# Shaping a minibinder against a cyanovirin-N domain

The surface our binder covers belongs to a cyanovirin-N domain-containing protein from Alphaproteobacteria. It is a patch of strands bordered by loops rich in serine and arginine. Nothing here is measured: every structure is a model, and every effect on binding is computed.

Target sequence: MKLIPAFLGVILLATSAQADGYGFRTPSGNIYCNGSLDGGDISCTIAERSSGPVLPRPGWCNGYWGHTFTLNRYGPVQMECSQAAPRKSSYTDVAPYGETGHFAEITCQSERSGLTCRNAEGHGFMLSRRVQQLF

Starting binder, 92 residues: MPYEINAHILYAEKIGKDGSLLADVMVLFKEEGESIPTVFLKKIEAKSLDDLIKKVVKEVKKEYPQYKDLKESDLKKKFEKDPEKALKEEAG

In silico complex, binder last:
């Protein structure tokens, strides 16, 4: 009657399958983010927007475009093609307006105006209902 | 060299009773041949929209001397499209 360390690690991974990363949302839930626990990456999704996509849809994208943005600690923002419709998040972790989060060299600032994330090179994005902008 | 300007009041709220605003403002300068614009993004307290525009011009020129020729009229045309939306829309 004892847990095997590898299966105990699997049990911990089963309880922490989502805990190998982080997830949070803005207060309204219209923007949510997640990434690896080491903090060197972040992927953010905006559910509802009143503007078109910040960059035109590429020919290879058959899904939703202009909603999901990925940023690593270095390099430019990558826009993602999502097969799932973007939806507001009910994540329990909320980034209050005025708060800045640090994910290794990536910083994200939550404001009533939107969510702004930047990496070590100054690349990043600002997401809001009316405006999405890359840096 | 020529550049294209876009500007947004991303969010604004009235402060006090004198019509003053606290506004998050974004101004974008896209130069010919550039894929990523230069971004001015700042929270500014102003007494009116006109005061906000004056302060934005001053702050942009301080932060980005290459845009020393920026005029208030360049921004006024950009902001007038969405003032009501900026006051009512919660972005995040």
């Amino acid at each position: 009657m004892k847990l095997i360390p590898a299966f105990l690690g699997v049990i911990l991974l089963a309880t922490s399958a989502q805990a190998d990363g982080y997830g949070f949302r803005t207060p309204s839930g219209n923007i949510y983010c997640n990434g690896s626990l080491d903090g060197g990456d972040i992927s953010c999704t905006i559910a509802e927007r009143s503007s078109g996509p910040v960059l035109p849809r590429p020919g290879w994208c058959n899904g939703y475009w202009g909603h999901t943005f990925t940023l690593n600690r270095y390099g430019p923002v990558q826009m993602e093609c999502s097969q799932a419709a973007p939806r507001k998040s009910s994540y329990t972790d909320v980034a209050p307006y005025g708060e800045t989060g640090h994910f290794a060299e990536i910083t994200c600032q939550s404001e009533r105006s939107g969510l702004t994330c930047r990496n070590a090179e100054g690349h990043g994005f600002m997401l809001s209902r009316r405006v999405q902008q890359l840096f | 060299m020529p550049y294209e300007i876009n500007a947004h009041i991303l969010y604004a709220e009235k402060i006090g009773k004198d019509g003053s605003l606290l506004a998050d403002v974004m101004v974008l300068f896209k130069e010919e041949g550039e894929s990523i614009p230069t971004v001015f993004l700042k929270k500014i307290e102003a007494k009116s929209l006109d005061d906000l525009i004056k302060k934005v011009v001053k702050e942009v020129k301080k932060e980005y001397p290459q845009y020393k020729d920026l005029k208030e009229s360049d921004l006024k045309k950009k902001f007038e499209k969405d003032p009501e939306k900026a006051l009512k829309e919660e972005a995040g």

Each candidate carries mutations in the binder and is compared with the parent, the best design so far.

## Leu41Phe

Does Leu41Phe push affinity up or down?

Result: Up, by prediction. On the binder's third strand, leucine only grazes target Thr116, whereas phenylalanine rests against target Met126. The larger ring probably buries more nonpolar surface. This candidate becomes the parent.

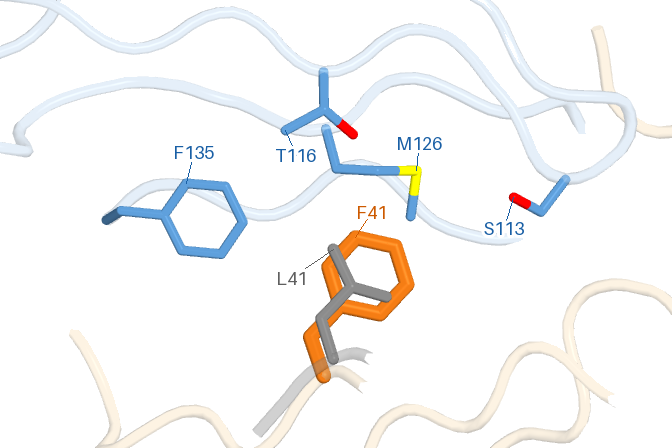
Leu41Phe near target Thr116, Met126 and Phe135, with the old side chain gray, the new one orange and target residues blue. Throughout, dashed lines are the polar contacts of just the one model drawn; the description keeps to bonds found in a majority of the models.

## Ile36Val + Lys81Glu + Gly92Glu

How would you characterise the effect of Ile36Val + Lys81Glu + Gly92Glu?

Result: Favourable: predicted binding improves. The terminal glycine hydrogen-bonds to target Thr26, Ser28 and Tyr97 through its backbone; glutamate adds side-chain bonds and reaches target Asn30. As the pose shifts, binder loop residue 36 moves from target Leu134 and Phe135 to Gly122 and His123. Binder position 81 stays clear of the target. Credit cannot be divided here, and all three carry forward.

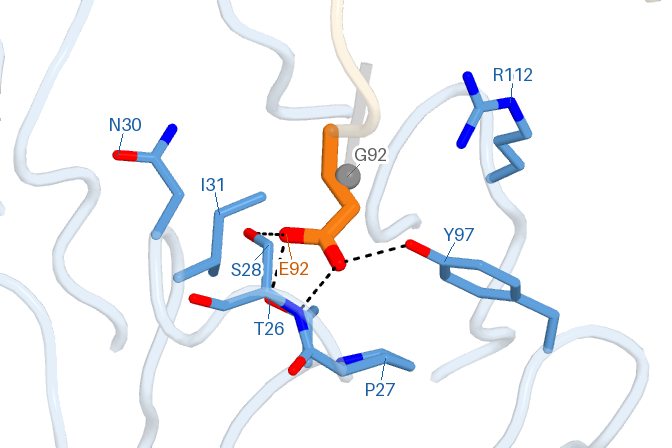
Gly92Glu among target Thr26, Ser28, Asn30 and Tyr97.

## Leu10Lys + Asp24Glu

Is Leu10Lys + Asp24Glu a good idea or a bad one?

Result: A bad idea; predicted binding drops sharply, and no reliable pose emerges. In the parent, first-strand Leu10 covers target Met126 and Val131, while second-strand Asp24 hydrogen-bonds to target Ser113 near Glu111. Burying lysine could be costly, as could lengthening an acid beside another acid. The parent stays.

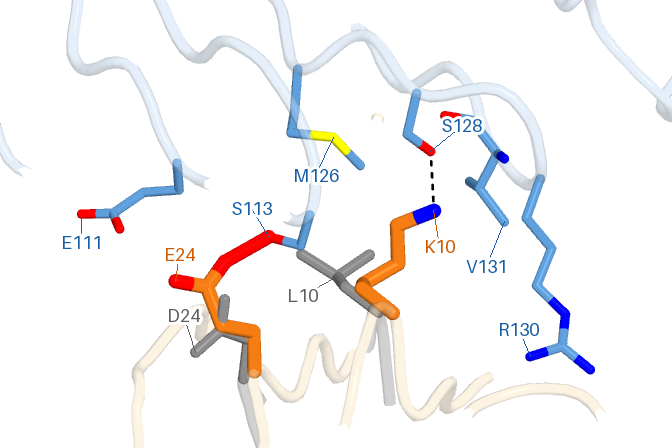
Leu10Lys + Asp24Glu with target Glu111, Ser113, Met126 and Val131.

## Leu10Tyr + Ser35Ala + Glu90Ala

Which way does Leu10Tyr + Ser35Ala + Glu90Ala move affinity?

Result: Down, in the model. Tyrosine keeps leucine's partners and adds target Ser128, while binder residue 35 still just brushes target His123. Ala90 gives up a salt bridge to target Arg129, and binder Glu89 loses its bridge to target Arg130. These losses may matter, but no mutation is isolated.

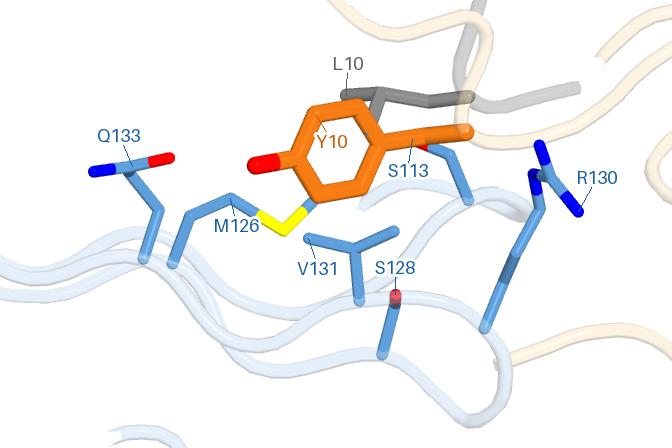
Leu10Tyr beside target Met126, Ser128 and Val131.

## Val39Pro

What does Val39Pro do to binding?

Result: It is favourable, with better predicted binding. This third-strand position keeps target Phe135 and releases Arg118. Meanwhile binder Val36, Phe41 and Met26 gain target Phe135, Thr116 and Gln133, respectively, though hydrogen bonds are lost elsewhere. Proline's constrained backbone may seat its neighbours better. We have a new parent.

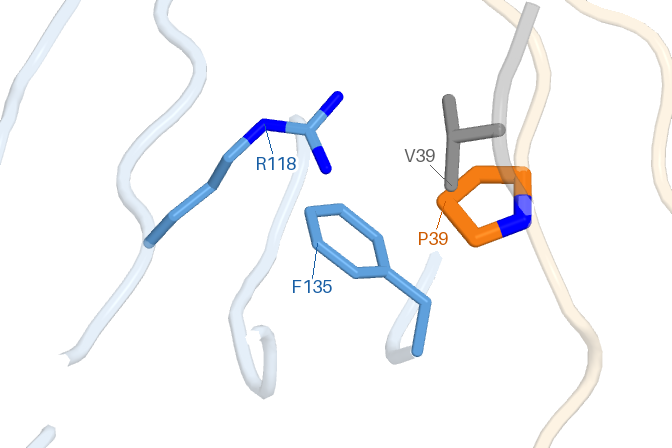
Val39Pro near target Arg118 and Phe135.

## Leu10Asn + Pro39Val

Good idea or bad: Leu10Asn + Pro39Val?

Result: Bad; predicted binding falls steeply. Asparagine still meets target Met126 and Val131, but offers a polar amide to nonpolar partners. Valine keeps target Phe135, while binder Phe41 loses both it and target Arg118. Because this also undoes a helpful proline, we cannot blame asparagine alone.

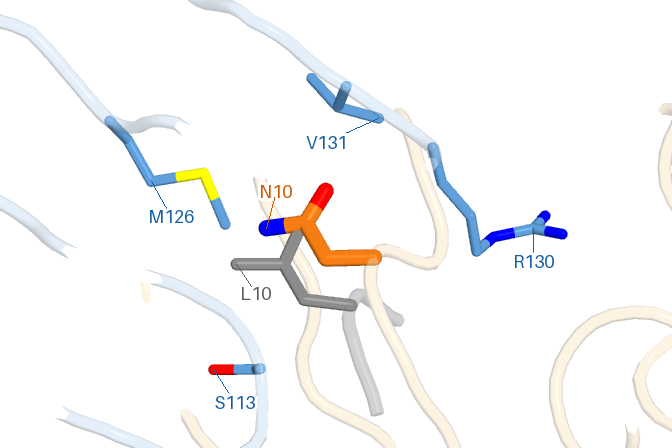
Leu10Asn beside target Ser113, Met126 and Val131.

## Val36Ile

Would you expect Val36Ile to raise or lower affinity?

Result: Lower it, the model says. Both side chains touch target Phe135, so the contacts offer no explanation. The parent keeps valine.

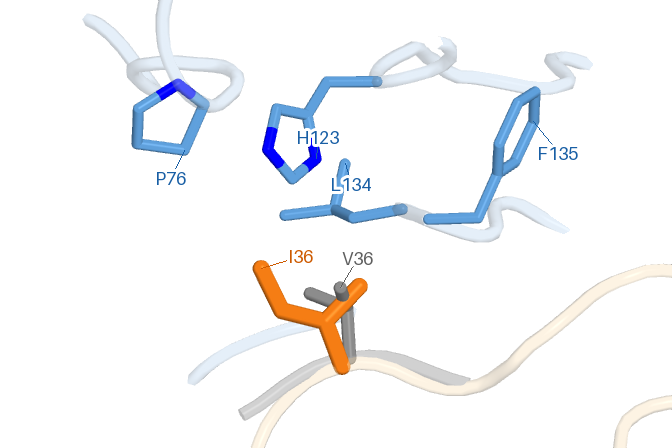
Val36Ile near target His123, Leu134 and Phe135.

## Phe41Lys

How would you describe the effect of Phe41Lys?

Result: Very unfavourable: predicted binding suffers badly. The ring now lies against target Thr116, Arg118, Met126 and Phe135. Lysine trades these for a salt bridge to target Glu111 and a hydrogen bond to Ser113, which apparently cannot repay the lost packing.

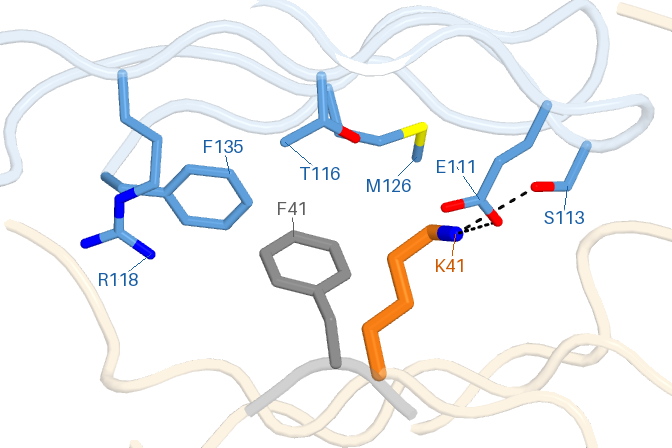
Phe41Lys among target Glu111, Ser113, Thr116, Arg118, Met126 and Phe135.

## Pro83Leu + Ala91Pro

And Pro83Leu + Ala91Pro, good idea or bad?

Result: Good idea; predicted affinity rises. Binder position 83, in the second helix, has no lasting target contact either way. Pro91 keeps alanine's contact with target Arg112 but loses a backbone hydrogen bond to Arg129. Contacts do not explain the gain; a stiffer tail or steadier helix might. Both mutations join the parent.

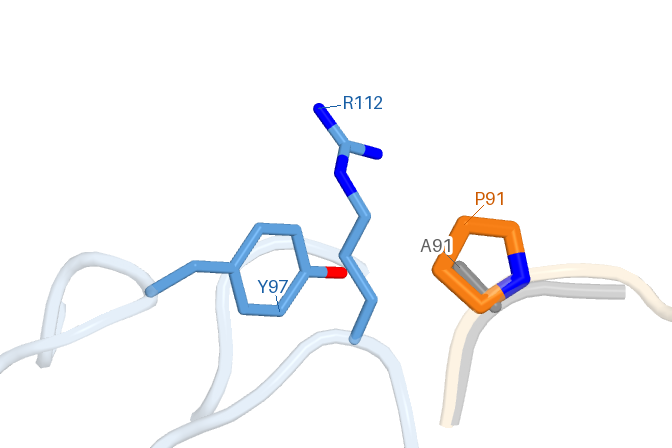
Ala91Pro near target Tyr97 and Arg112.

## Leu28His + Phe41Asp + Asp82Glu

Does Leu28His + Phe41Asp + Asp82Glu send affinity up or down?

Result: Far down, by prediction. Second-strand His28 hydrogen-bonds to target Gln133 where leucine rested against it, and Glu82 preserves a salt bridge to target Arg130. Asp41, however, loses all the ring's contacts, and binder Leu10 loses target Val131. Given the lysine result, the missing ring is the leading suspect.

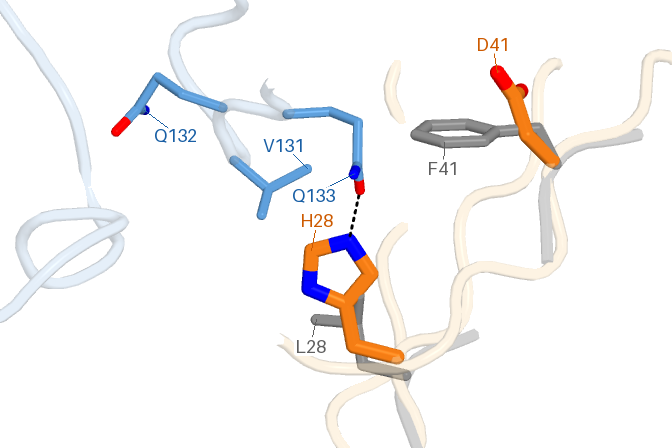
Phe41Asp + Leu28His with target Val131, Gln132 and Gln133, the old binder superimposed on the new pose.

## Leu10Arg + Phe41His + Glu92Lys

What effect would you assign to Leu10Arg + Phe41His + Glu92Lys?

Result: Strongly unfavourable: predicted binding suffers, and the model finds no convincing placement. Both nonpolar residues covering target Met126 become polar, and the charge reverses where the binder's tail bonds to target Thr26, Ser28 and Tyr97. Any of these could be responsible.

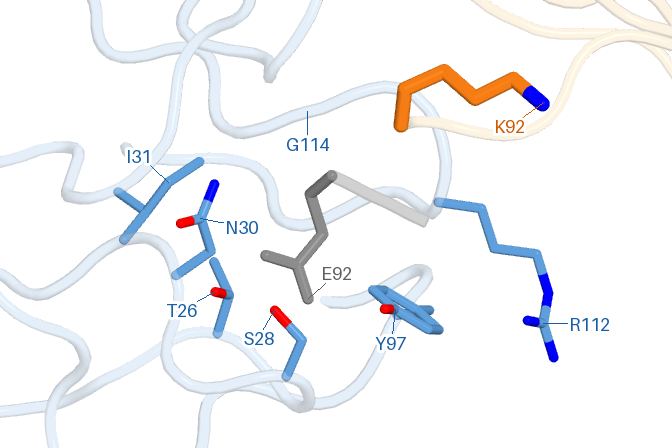
Glu92Lys near target Thr26, Ser28 and Tyr97, the candidate superimposed on the parent's pose.

## Asp82Arg

Is Asp82Arg a good move or a bad one?

Result: A bad one; predicted binding drops. From the binder's second helix, aspartate forms a salt bridge with target Arg130. Arginine finds no stable partner, as we might expect when like charges face each other.

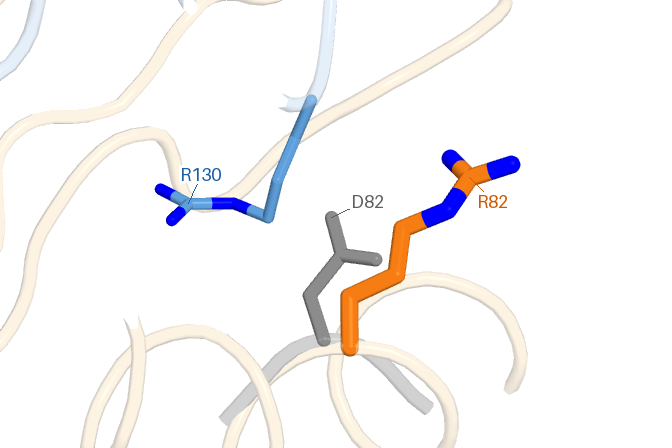
Asp82Arg and target Arg130.

## Leu10Glu + Lys43His + Glu89Gln

Up or down for affinity with Leu10Glu + Lys43His + Glu89Gln?

Result: Sharply down, in the model. Glu10 gains a salt bridge to target Arg130 but abandons Met126 and Val131, and the first strand's backbone bonds to that arginine disappear. His43 and Gln89 still touch target Glu111 and Arg130, respectively, without their former salt bridges. The damage may well be shared.

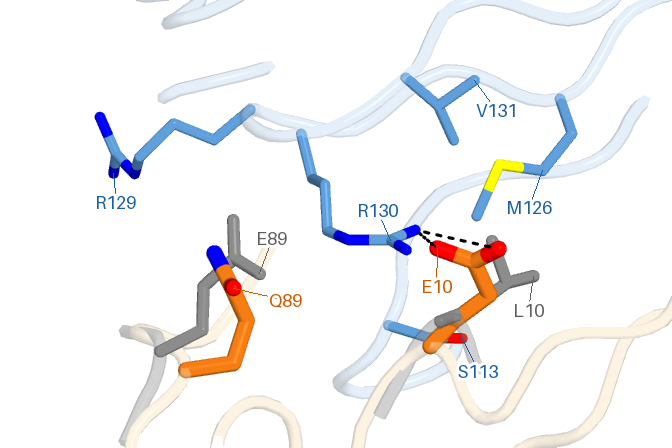
Leu10Glu + Glu89Gln near target Met126, Arg130 and Val131.

## Pro37Glu

How would you characterise Pro37Glu?

Result: Unfavourable: predicted binding suffers. This loop proline merely skims target Gln133, Leu134 and Phe135, while glutamate hydrogen-bonds to Gln133. The new bond does not explain a decline; perhaps the loop misses proline's rigidity.

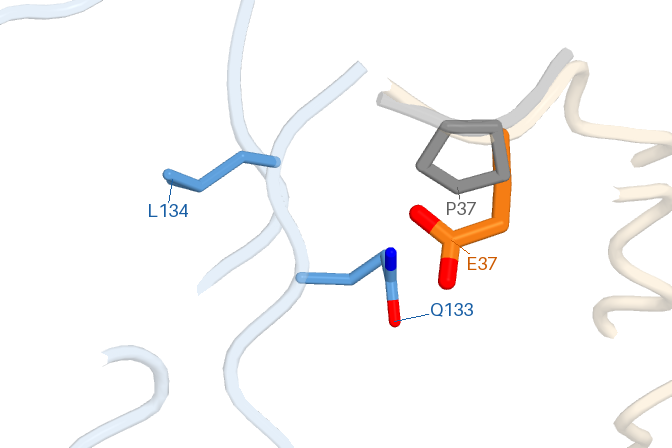
Pro37Glu beside target Gln133 and Leu134.

## Met26Tyr

What about Met26Tyr, good idea or bad?

Result: Bad idea; predicted binding plunges. On the second strand, tyrosine keeps methionine's contacts with target Met126 and Gln133 and adds a hydrogen bond to the latter. But binder Phe41 loses target Met126, and binder Val36 loses target Phe135. The rigid ring probably crowds a space that suits flexible methionine.

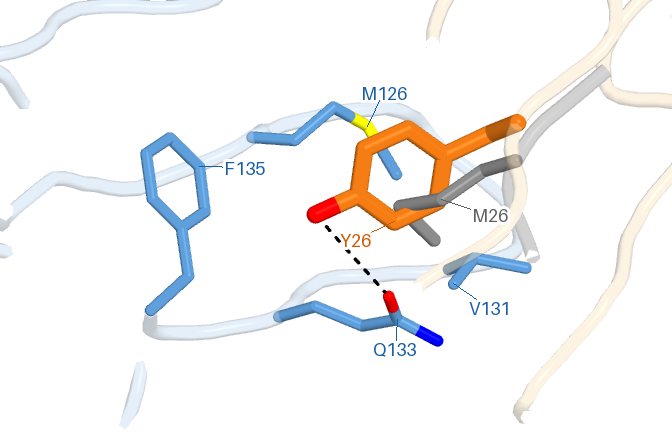
Met26Tyr among target Met126, Val131, Gln133 and Phe135.

## Pro39Val + Pro91Ala

Where does Pro39Val + Pro91Ala take affinity?

Result: A long way down, by prediction. Val39 regains target Arg118, and Ala91 its backbone bond to target Arg129. Yet binder Met26, Val36 and Phe41 lose the contacts they gained with Pro39. This fits a role for backbone constraint, without separating the two prolines.

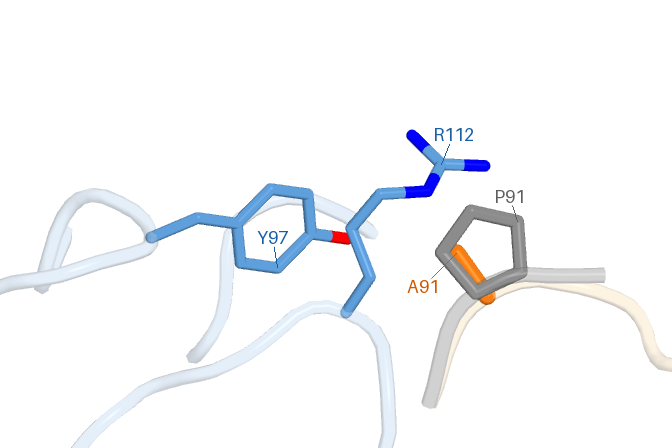
Pro91Ala near target Tyr97 and Arg112.

## Glu90Gln

How does Glu90Gln affect binding?

Result: It is neutral: predicted binding is about the same. Both tail residues lie against target Arg129, and glutamine adds a hydrogen bond. The charge seems dispensable in this parent, which stays unchanged.

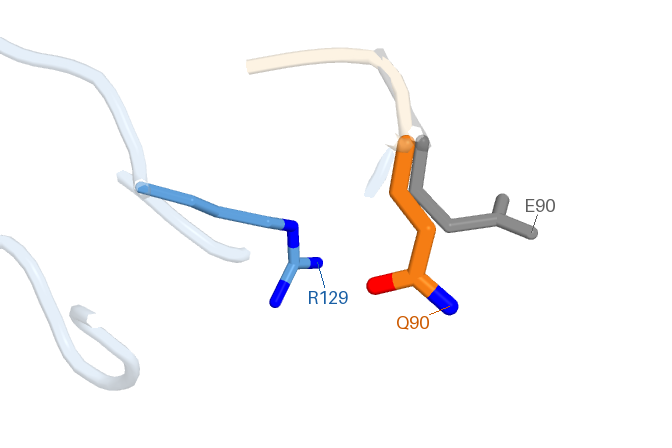
Glu90Gln beside target Arg129.

## What this target wants

The best design carries Ile36Val + Val39Pro + Leu41Phe + Lys81Glu + Pro83Leu + Ala91Pro + Gly92Glu. Its interface is modelled with confidence, and its predicted binding is far better than the starting binder's.

Final binder: MPYEINAHILYAEKIGKDGSLLADVMVLFKEEGESVPTPFFKKIEAKSLDDLIKKVVKEVKKEYPQYKDLKESDLKKKFEEDLEKALKEEPE

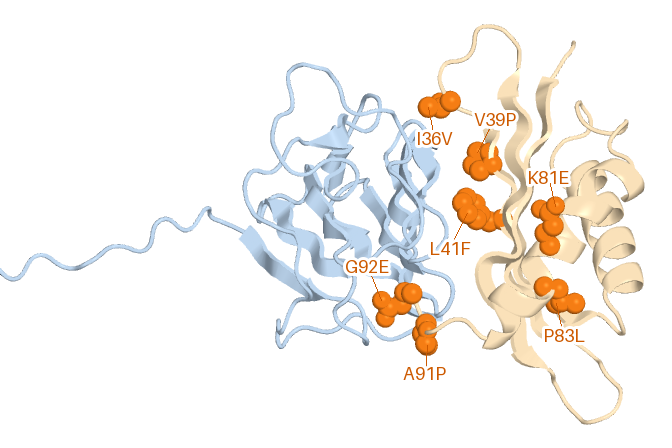
The whole final complex, target pale blue and binder pale orange, with side chains that differ from the start as orange spheres.

The predictions favour a nonpolar centre over target Met126, Val131 and Phe135: an aromatic ring at binder position 41, flexible methionine at 26, and leucine at 10, although Leu10 is only ever changed alongside other residues. Nearby, they prefer valine at binder position 36 and prolines at 37 and 39.

Around that centre, they favour an acid at binder position 82, facing target Arg130. The best design also pairs its Glu89 with that arginine and its Lys43 with target Glu111, and sets its Pro91 and Glu92 against the polar loops, though none of these is tested alone. Binder position 90 accepts glutamate or glutamine.

The predictions argue against charges in the centre, a bulky ring at binder position 26 and a positive residue at 82. Here an extra hydrogen bond or salt bridge does not appear to make up for disturbed nonpolar packing.